Interviewer: A glutamate lies among the hydrophobic and aromatic strand residues of our target, immunity protein 10 of a Burkholderia polymorphic toxin system.

The target is: MDFRFFADVATYTVDDGIHVVGFADRDPPISYVILQRGVEDDEQDQALGHDTYYMEVCENGVAGYGGVESVSWRGEMLNIELAPDAAWAEGLGLVTIVVRATDGLEQVKQGLAAIFSGTPTRLRVD

The starting nanobody is: QVQLVESGGGLVQAGGSLRLSCAVSGRTSGIWYMGWFRQAPGKEREFVATIQVSIDLALYADSVKGRFTISRDTAKNMVFLQMNSLKIEDTALYYCAVQDYNSRGYSRSAGAYNYWGQGTQVTVSS

Structure prediction before any mutation:
């Protein structure tokens, strides 16, 4: 199952040691992806499994830790492939975000690198 | 650890407005979402609205979209729910809730929230 939306909002923050990257179609959003990862709480991340990131996808209403096989951002197209065995994704295999937001994208790309650092996720960001 | 105190409930006529407040204290690091849920007698607790605290992304249940607005005062660790155009079916006990990054669930699911207030009653009369 695939999900696709246009993101007019893209943002990255580091808040209290937690990296947050968000993509949304509008404010308030109908469609969004949120990625989060704590950097200073490695023991808590290990208790949740493999020092992994959190991902939430709407309109699909799914969220969980880990399970991203690849992230590829080329031009305006950001593709997030989910592992077939990521149970939290409930059959979602591909999220495609057409990033139309223009401000702060270099910071957002840095945020993606921070989110997936040290994980098996294949990250390609042009 | 995290303490939540709601206020602002009361009795109001249909078509009226109320503003709920929630004061959040204790250990506030690592909080991802601050939200509102409600429970009418004999029904399960249902999602109303939540806000992702790092990027201020507000999410709403379809039944309240356009009528309710969630907001925060970050300096005071407060979250608010402005409820306009109230209907009889909005009658419920309204709970403030917080999800931290240890949660394993969707931000609109009550089961994903770790900390809860005691609730404030909203009663809408005809």

How do they meet?

Designer: That glutamate is Glu56, numbering each chain sequentially rather than by an antibody scheme. It hydrogen-bonds to the binder's Tyr33 in CDR1 and Ser107 in CDR3, while CDR2 covers the target's Val20, Pro29 and Ile34. All structures and binding outcomes here are computed predictions, not measurements.

Interviewer: If L57K were made in CDR2, would binding suffer?

Designer: Yes, predicted binding suffers. The binder's Leu57 rests against the target's Pro29 and Ile34, and with lysine no reliable pose emerges. That nonpolar patch probably offers little to offset burying a charge.

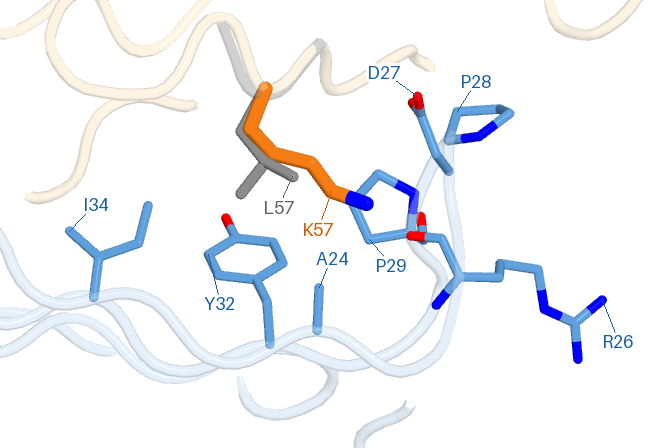
L57K overlaid on the earlier pose, with the old side chain gray, the new one orange, and target residues including Pro29 and Ile34 blue. Throughout, dashed lines are the polar contacts of just the one model drawn; the text goes by what most predictions agree on, which may be fewer bonds.

Interviewer: Can I order Y106E, in CDR3, without worrying about losing binding?

Designer: No, binding is expected to drop. The binder's Tyr106 lies against the target's Glu56 and Gly61. The variant cannot be placed with confidence, plausibly because it loses the ring and brings two acids together.

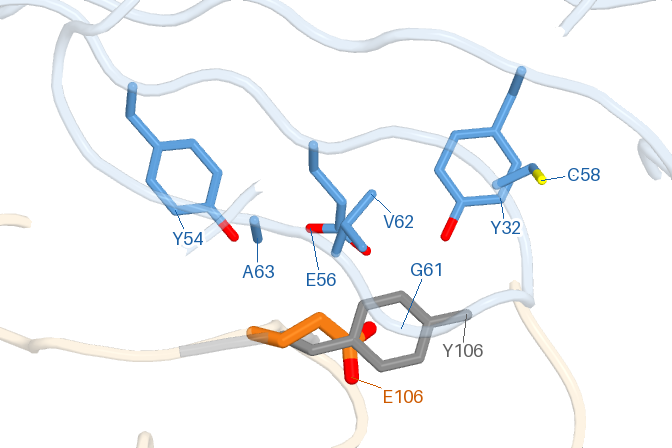
Y106E near the target's Glu56 and Gly61.

Interviewer: Does the R104S variant, also in CDR3, hold on more tightly?

Designer: Seemingly yes: predicted binding improves, making it the running best. Serine keeps arginine's contact with the target's Tyr65. The binder's Gln99 gains a hydrogen bond to target Tyr54, and its Tyr106 bonds to target Tyr32 and meets Cys58, though its Tyr101 leaves target Ile18. A smaller residue may let the loop settle better.

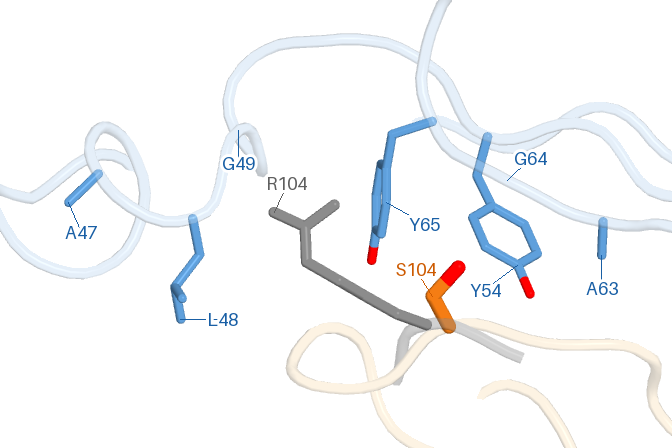
R104S near the target's Tyr54 and Tyr65.

Interviewer: Would adding L57T hurt binding?

Designer: Yes, predicted binding falls sharply. The binder's Leu57 now touches the target's Pro29, Tyr32 and Ile34, whereas threonine yields no dependable pose. It is probably too short and polar to cover them.

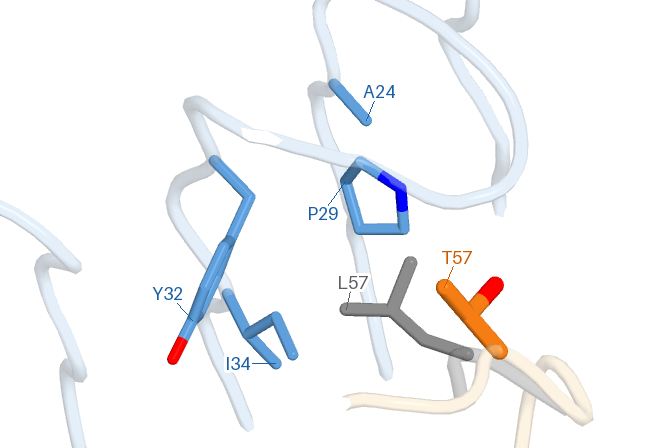
L57T overlaid on the earlier pose, near the target's Pro29, Tyr32 and Ile34.

Interviewer: Can I order Y106F without losing binding?

Designer: Yes, binding is expected to hold steady, so the running best stays. Phenylalanine gives up the hydrogen bond to the target's Tyr32 but still meets Glu56, Cys58 and Gly61. The ring appears to matter more than its hydroxyl.

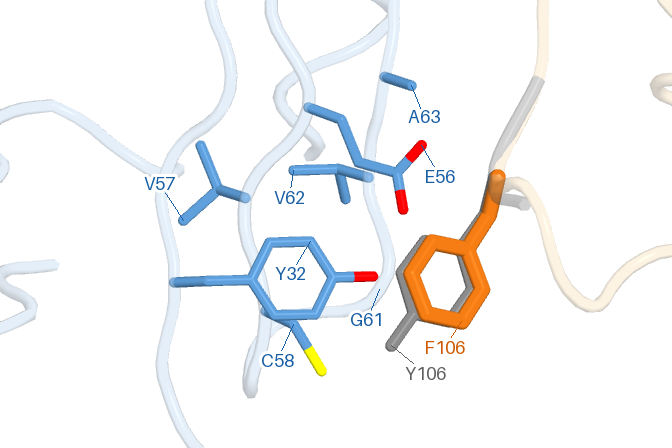
Y106F near the target's Tyr32, Glu56 and Cys58.

Interviewer: Does S107I tighten the grip?

Designer: Seemingly not; the modelled grip loosens greatly. Isoleucine cannot replace the serine hydroxyl as a hydrogen-bond partner for the target's Glu56, and no convincing pose remains. Its branched bulk may also crowd that acid.

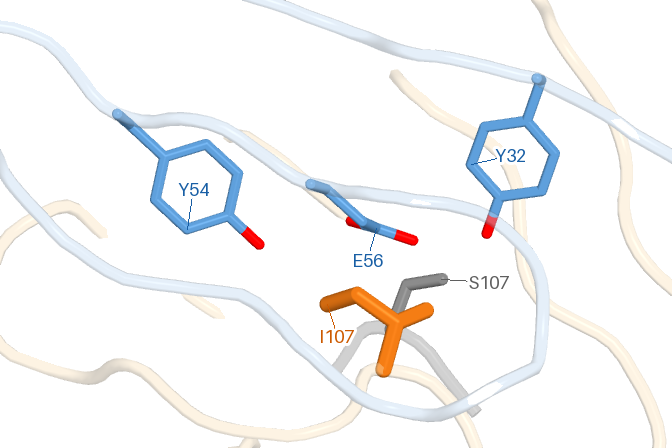
S107I near the target's Tyr54 and Glu56.

Interviewer: If L57F were made, would binding suffer?

Designer: No, predicted binding actually improves greatly, and L57F joins R104S in the running best. Phenylalanine keeps leucine's contacts with the target's Pro29, Tyr32 and Ile34, and adds Val9, Thr11, Gly22, Phe23 and Ala24. The broad ring seems to fill a mostly nonpolar hollow that leucine only partly occupies.

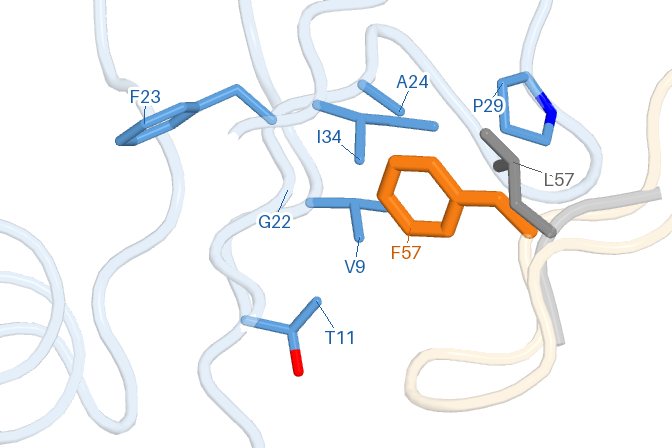
L57F near the target's Val9, Phe23, Ala24 and Ile34.

Interviewer: Can I safely order Q99Y/Y106D, both in CDR3?

Designer: No, predicted binding drops. The binder's Tyr99 only grazes target Tyr54, where glutamine makes a hydrogen bond. Its Asp106 touches target Ala63 but sits near Glu56, a likely repulsion. Hydrogen bonds form elsewhere, while a backbone bond to target Tyr65 goes. This pair alone cannot apportion the blame.

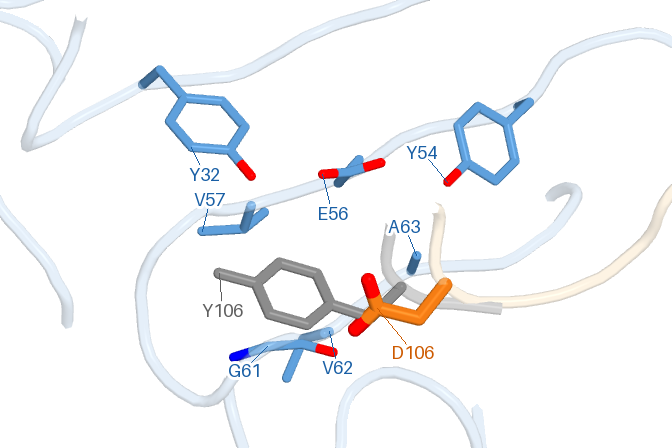
Y106D near the target's Glu56 and Ala63.

Interviewer: Does Y33A/N102L hold on more tightly?

Designer: Seemingly not; the predicted hold is far weaker, with no trustworthy pose. Alanine removes CDR1's hydrogen bond to the target's Glu56, while the binder's Asn102 has no stable contact to lose. That points toward Y33A, although leucine could also disturb CDR3.

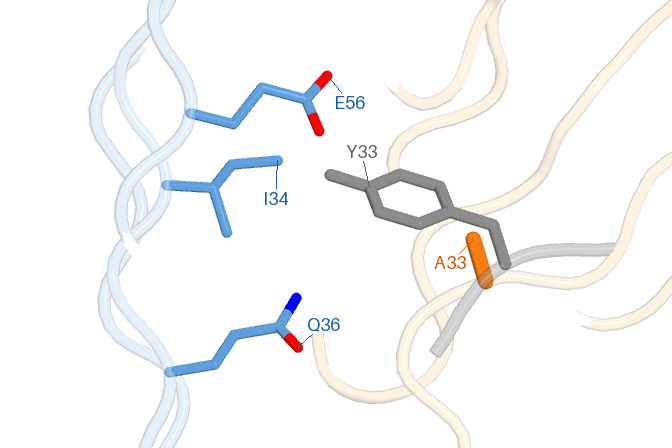
Y33A near the target's Ile34, Gln36 and Glu56.

Interviewer: Would binding suffer with F57Y/S103I?

Designer: Yes, predicted binding suffers badly, and the pose becomes uncertain. The binder's Phe57 is surrounded by target residues such as Phe23, Ala24 and Ile34, while its Ser103 only brushes target Tyr65. An added hydroxyl may fit that hollow poorly, but isoleucine could instead distort CDR3.

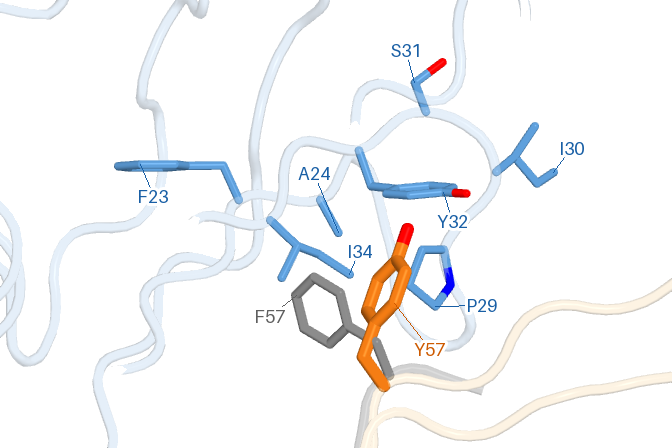
F57Y overlaid on the earlier pose, near the target's Phe23, Ala24 and Pro29.

Interviewer: Can I order Y106D alone without losing binding?

Designer: No, expected binding drops steeply. Aspartate still touches the target's Gly61, but loses the Tyr32 hydrogen bond and Cys58 contact, and puts negative charge beside Glu56. Together with Y106E, this suggests that an acid is a poor substitute for the ring.

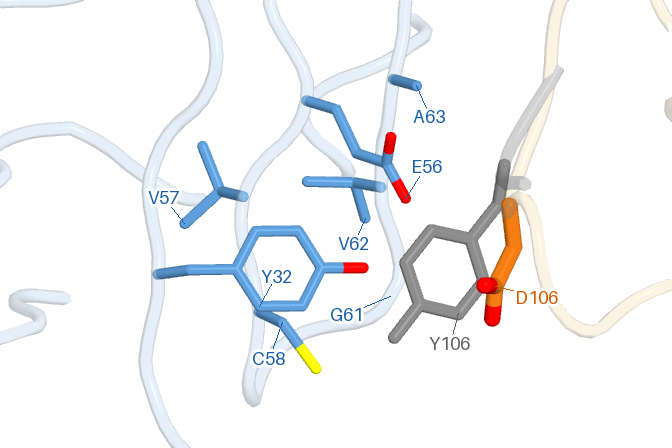
Y106D near the target's Glu56, Cys58 and Gly61.

Interviewer: Does S54R/Y106F grip more tightly?

Designer: Seemingly not; the computed grip stays similar, and neither change is kept. In CDR2, Arg54 retains serine's contact with target Val20, reaches Ile18, and trades packing against Thr13 for a backbone hydrogen bond. The binder's Phe106 again lacks the bond to target Tyr32, while its Tyr101 gains one to target Asp45. New contacts need not bring a net gain.

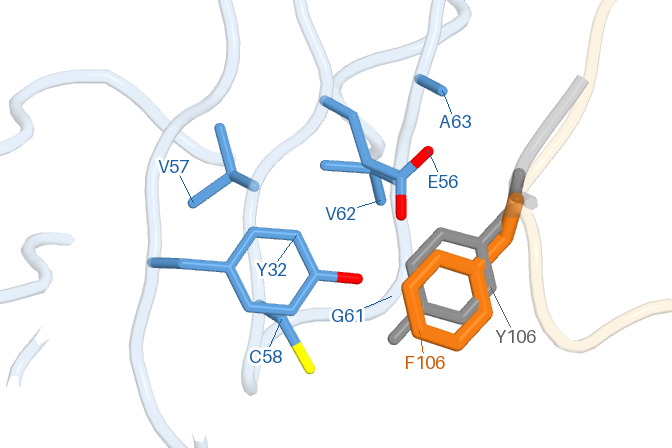
Y106F near the target's Tyr32, Glu56 and Gly61.

Interviewer: If W32S/Y101V were made, would binding suffer?

Designer: No, predicted binding improves, and both changes enter the running best. In CDR1, Trp32 lies against the target's Gln36, Tyr54 and Tyr65, whereas serine scarcely reaches Gln36. In CDR3, Val101 keeps the backbone bond to target Tyr65 and adds contacts with Ile18 and Gln36. The binder's Ser104 and Ser54 gain hydrogen bonds to target Gln36 and Thr13, respectively, while its Gln99 and Tyr106 lose theirs. Less bulk may let the loops fit closer, but neither change earns the credit alone.

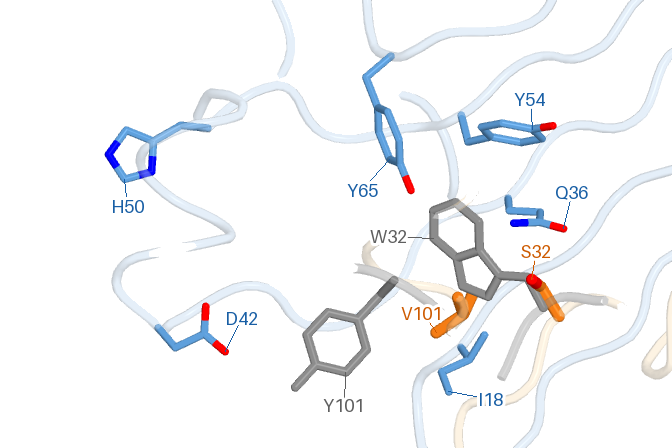
W32S/Y101V near the target's Ile18, Gln36 and Tyr65.

Interviewer: Can I order S103F/R108L, in CDR3, and keep binding?

Designer: No, predicted binding falls a long way. Binder position 103 only skims target Tyr65 either way, and Leu108 loses arginine's faint contacts with target Tyr32 and Cys58. Those differences hardly explain it. The cost may be indirect, since the binder's Val101 and Ser104 both lose their contacts with target Gln36.

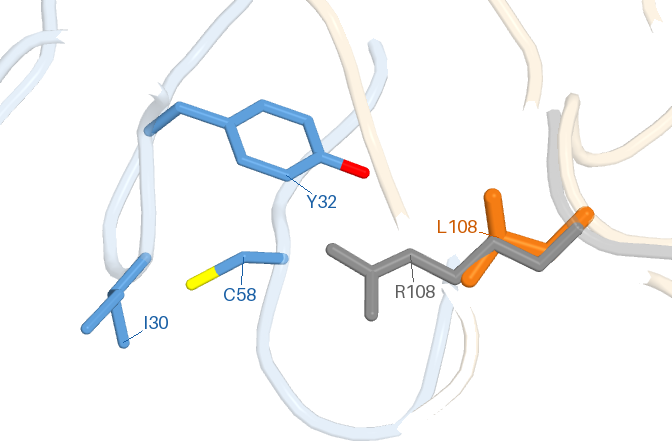
R108L near the target's Ile30, Tyr32 and Cys58.

Interviewer: Does I55F, in CDR2, hold on more tightly?

Designer: Seemingly not; the modelled hold is much looser. The binder's Ile55 nestles against the target's Thr11, Val20 and Ile34, and phenylalanine leaves the pose unresolved. There is probably too little room for a ring.

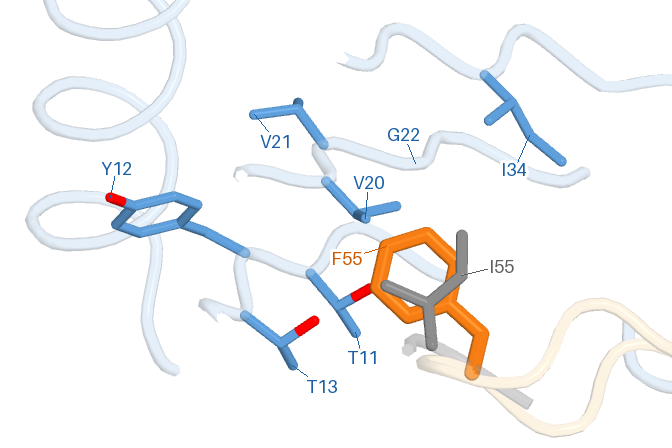
I55F near the target's Thr11, Val20 and Ile34.

Interviewer: Which design comes out best overall?

Designer: The one carrying W32S/L57F/Y101V/R104S, which is predicted to bind far better than the start and has a confidently modelled interface.

Its sequence is: QVQLVESGGGLVQAGGSLRLSCAVSGRTSGISYMGWFRQAPGKEREFVATIQVSIDFALYADSVKGRFTISRDTAKNMVFLQMNSLKIEDTALYYCAVQDVNSSGYSRSAGAYNYWGQGTQVTVSS

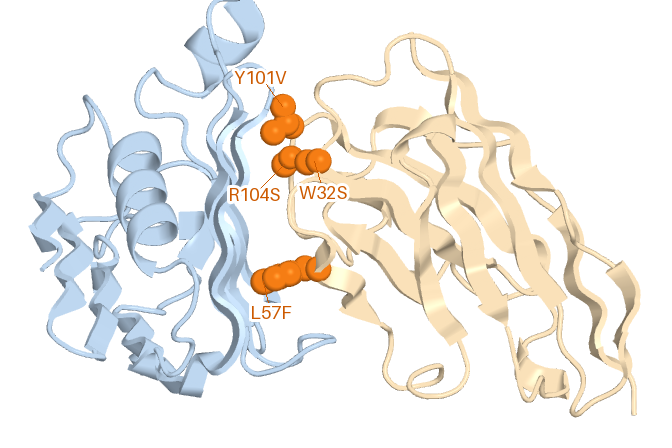
The final complex, with the target pale blue, the binder pale orange, and side chains that differ from the start as orange spheres.

Interviewer: What does this target want from a binder?

Designer: The predictions favor hydrophobic residues of matched size in CDR2: phenylalanine at 57, reaching the target's Val9, Phe23 and Ala24, and isoleucine at 55 against target Val20. Around the target's Glu56, they favor the binder's Ser107 and probably Tyr33 as hydrogen-bond donors, with tyrosine or phenylalanine at 106. Near the target's Gln36 and Tyr65, they favor compact binder residues: Ser104, and Ser32 paired with Val101.

They disfavor lysine or threonine at binder position 57, phenylalanine at 55, acids at 106 and isoleucine at 107. Tyrosine at 57, bulky residues at 103 and leucine at 108 also warrant caution, though each appears only in a paired change.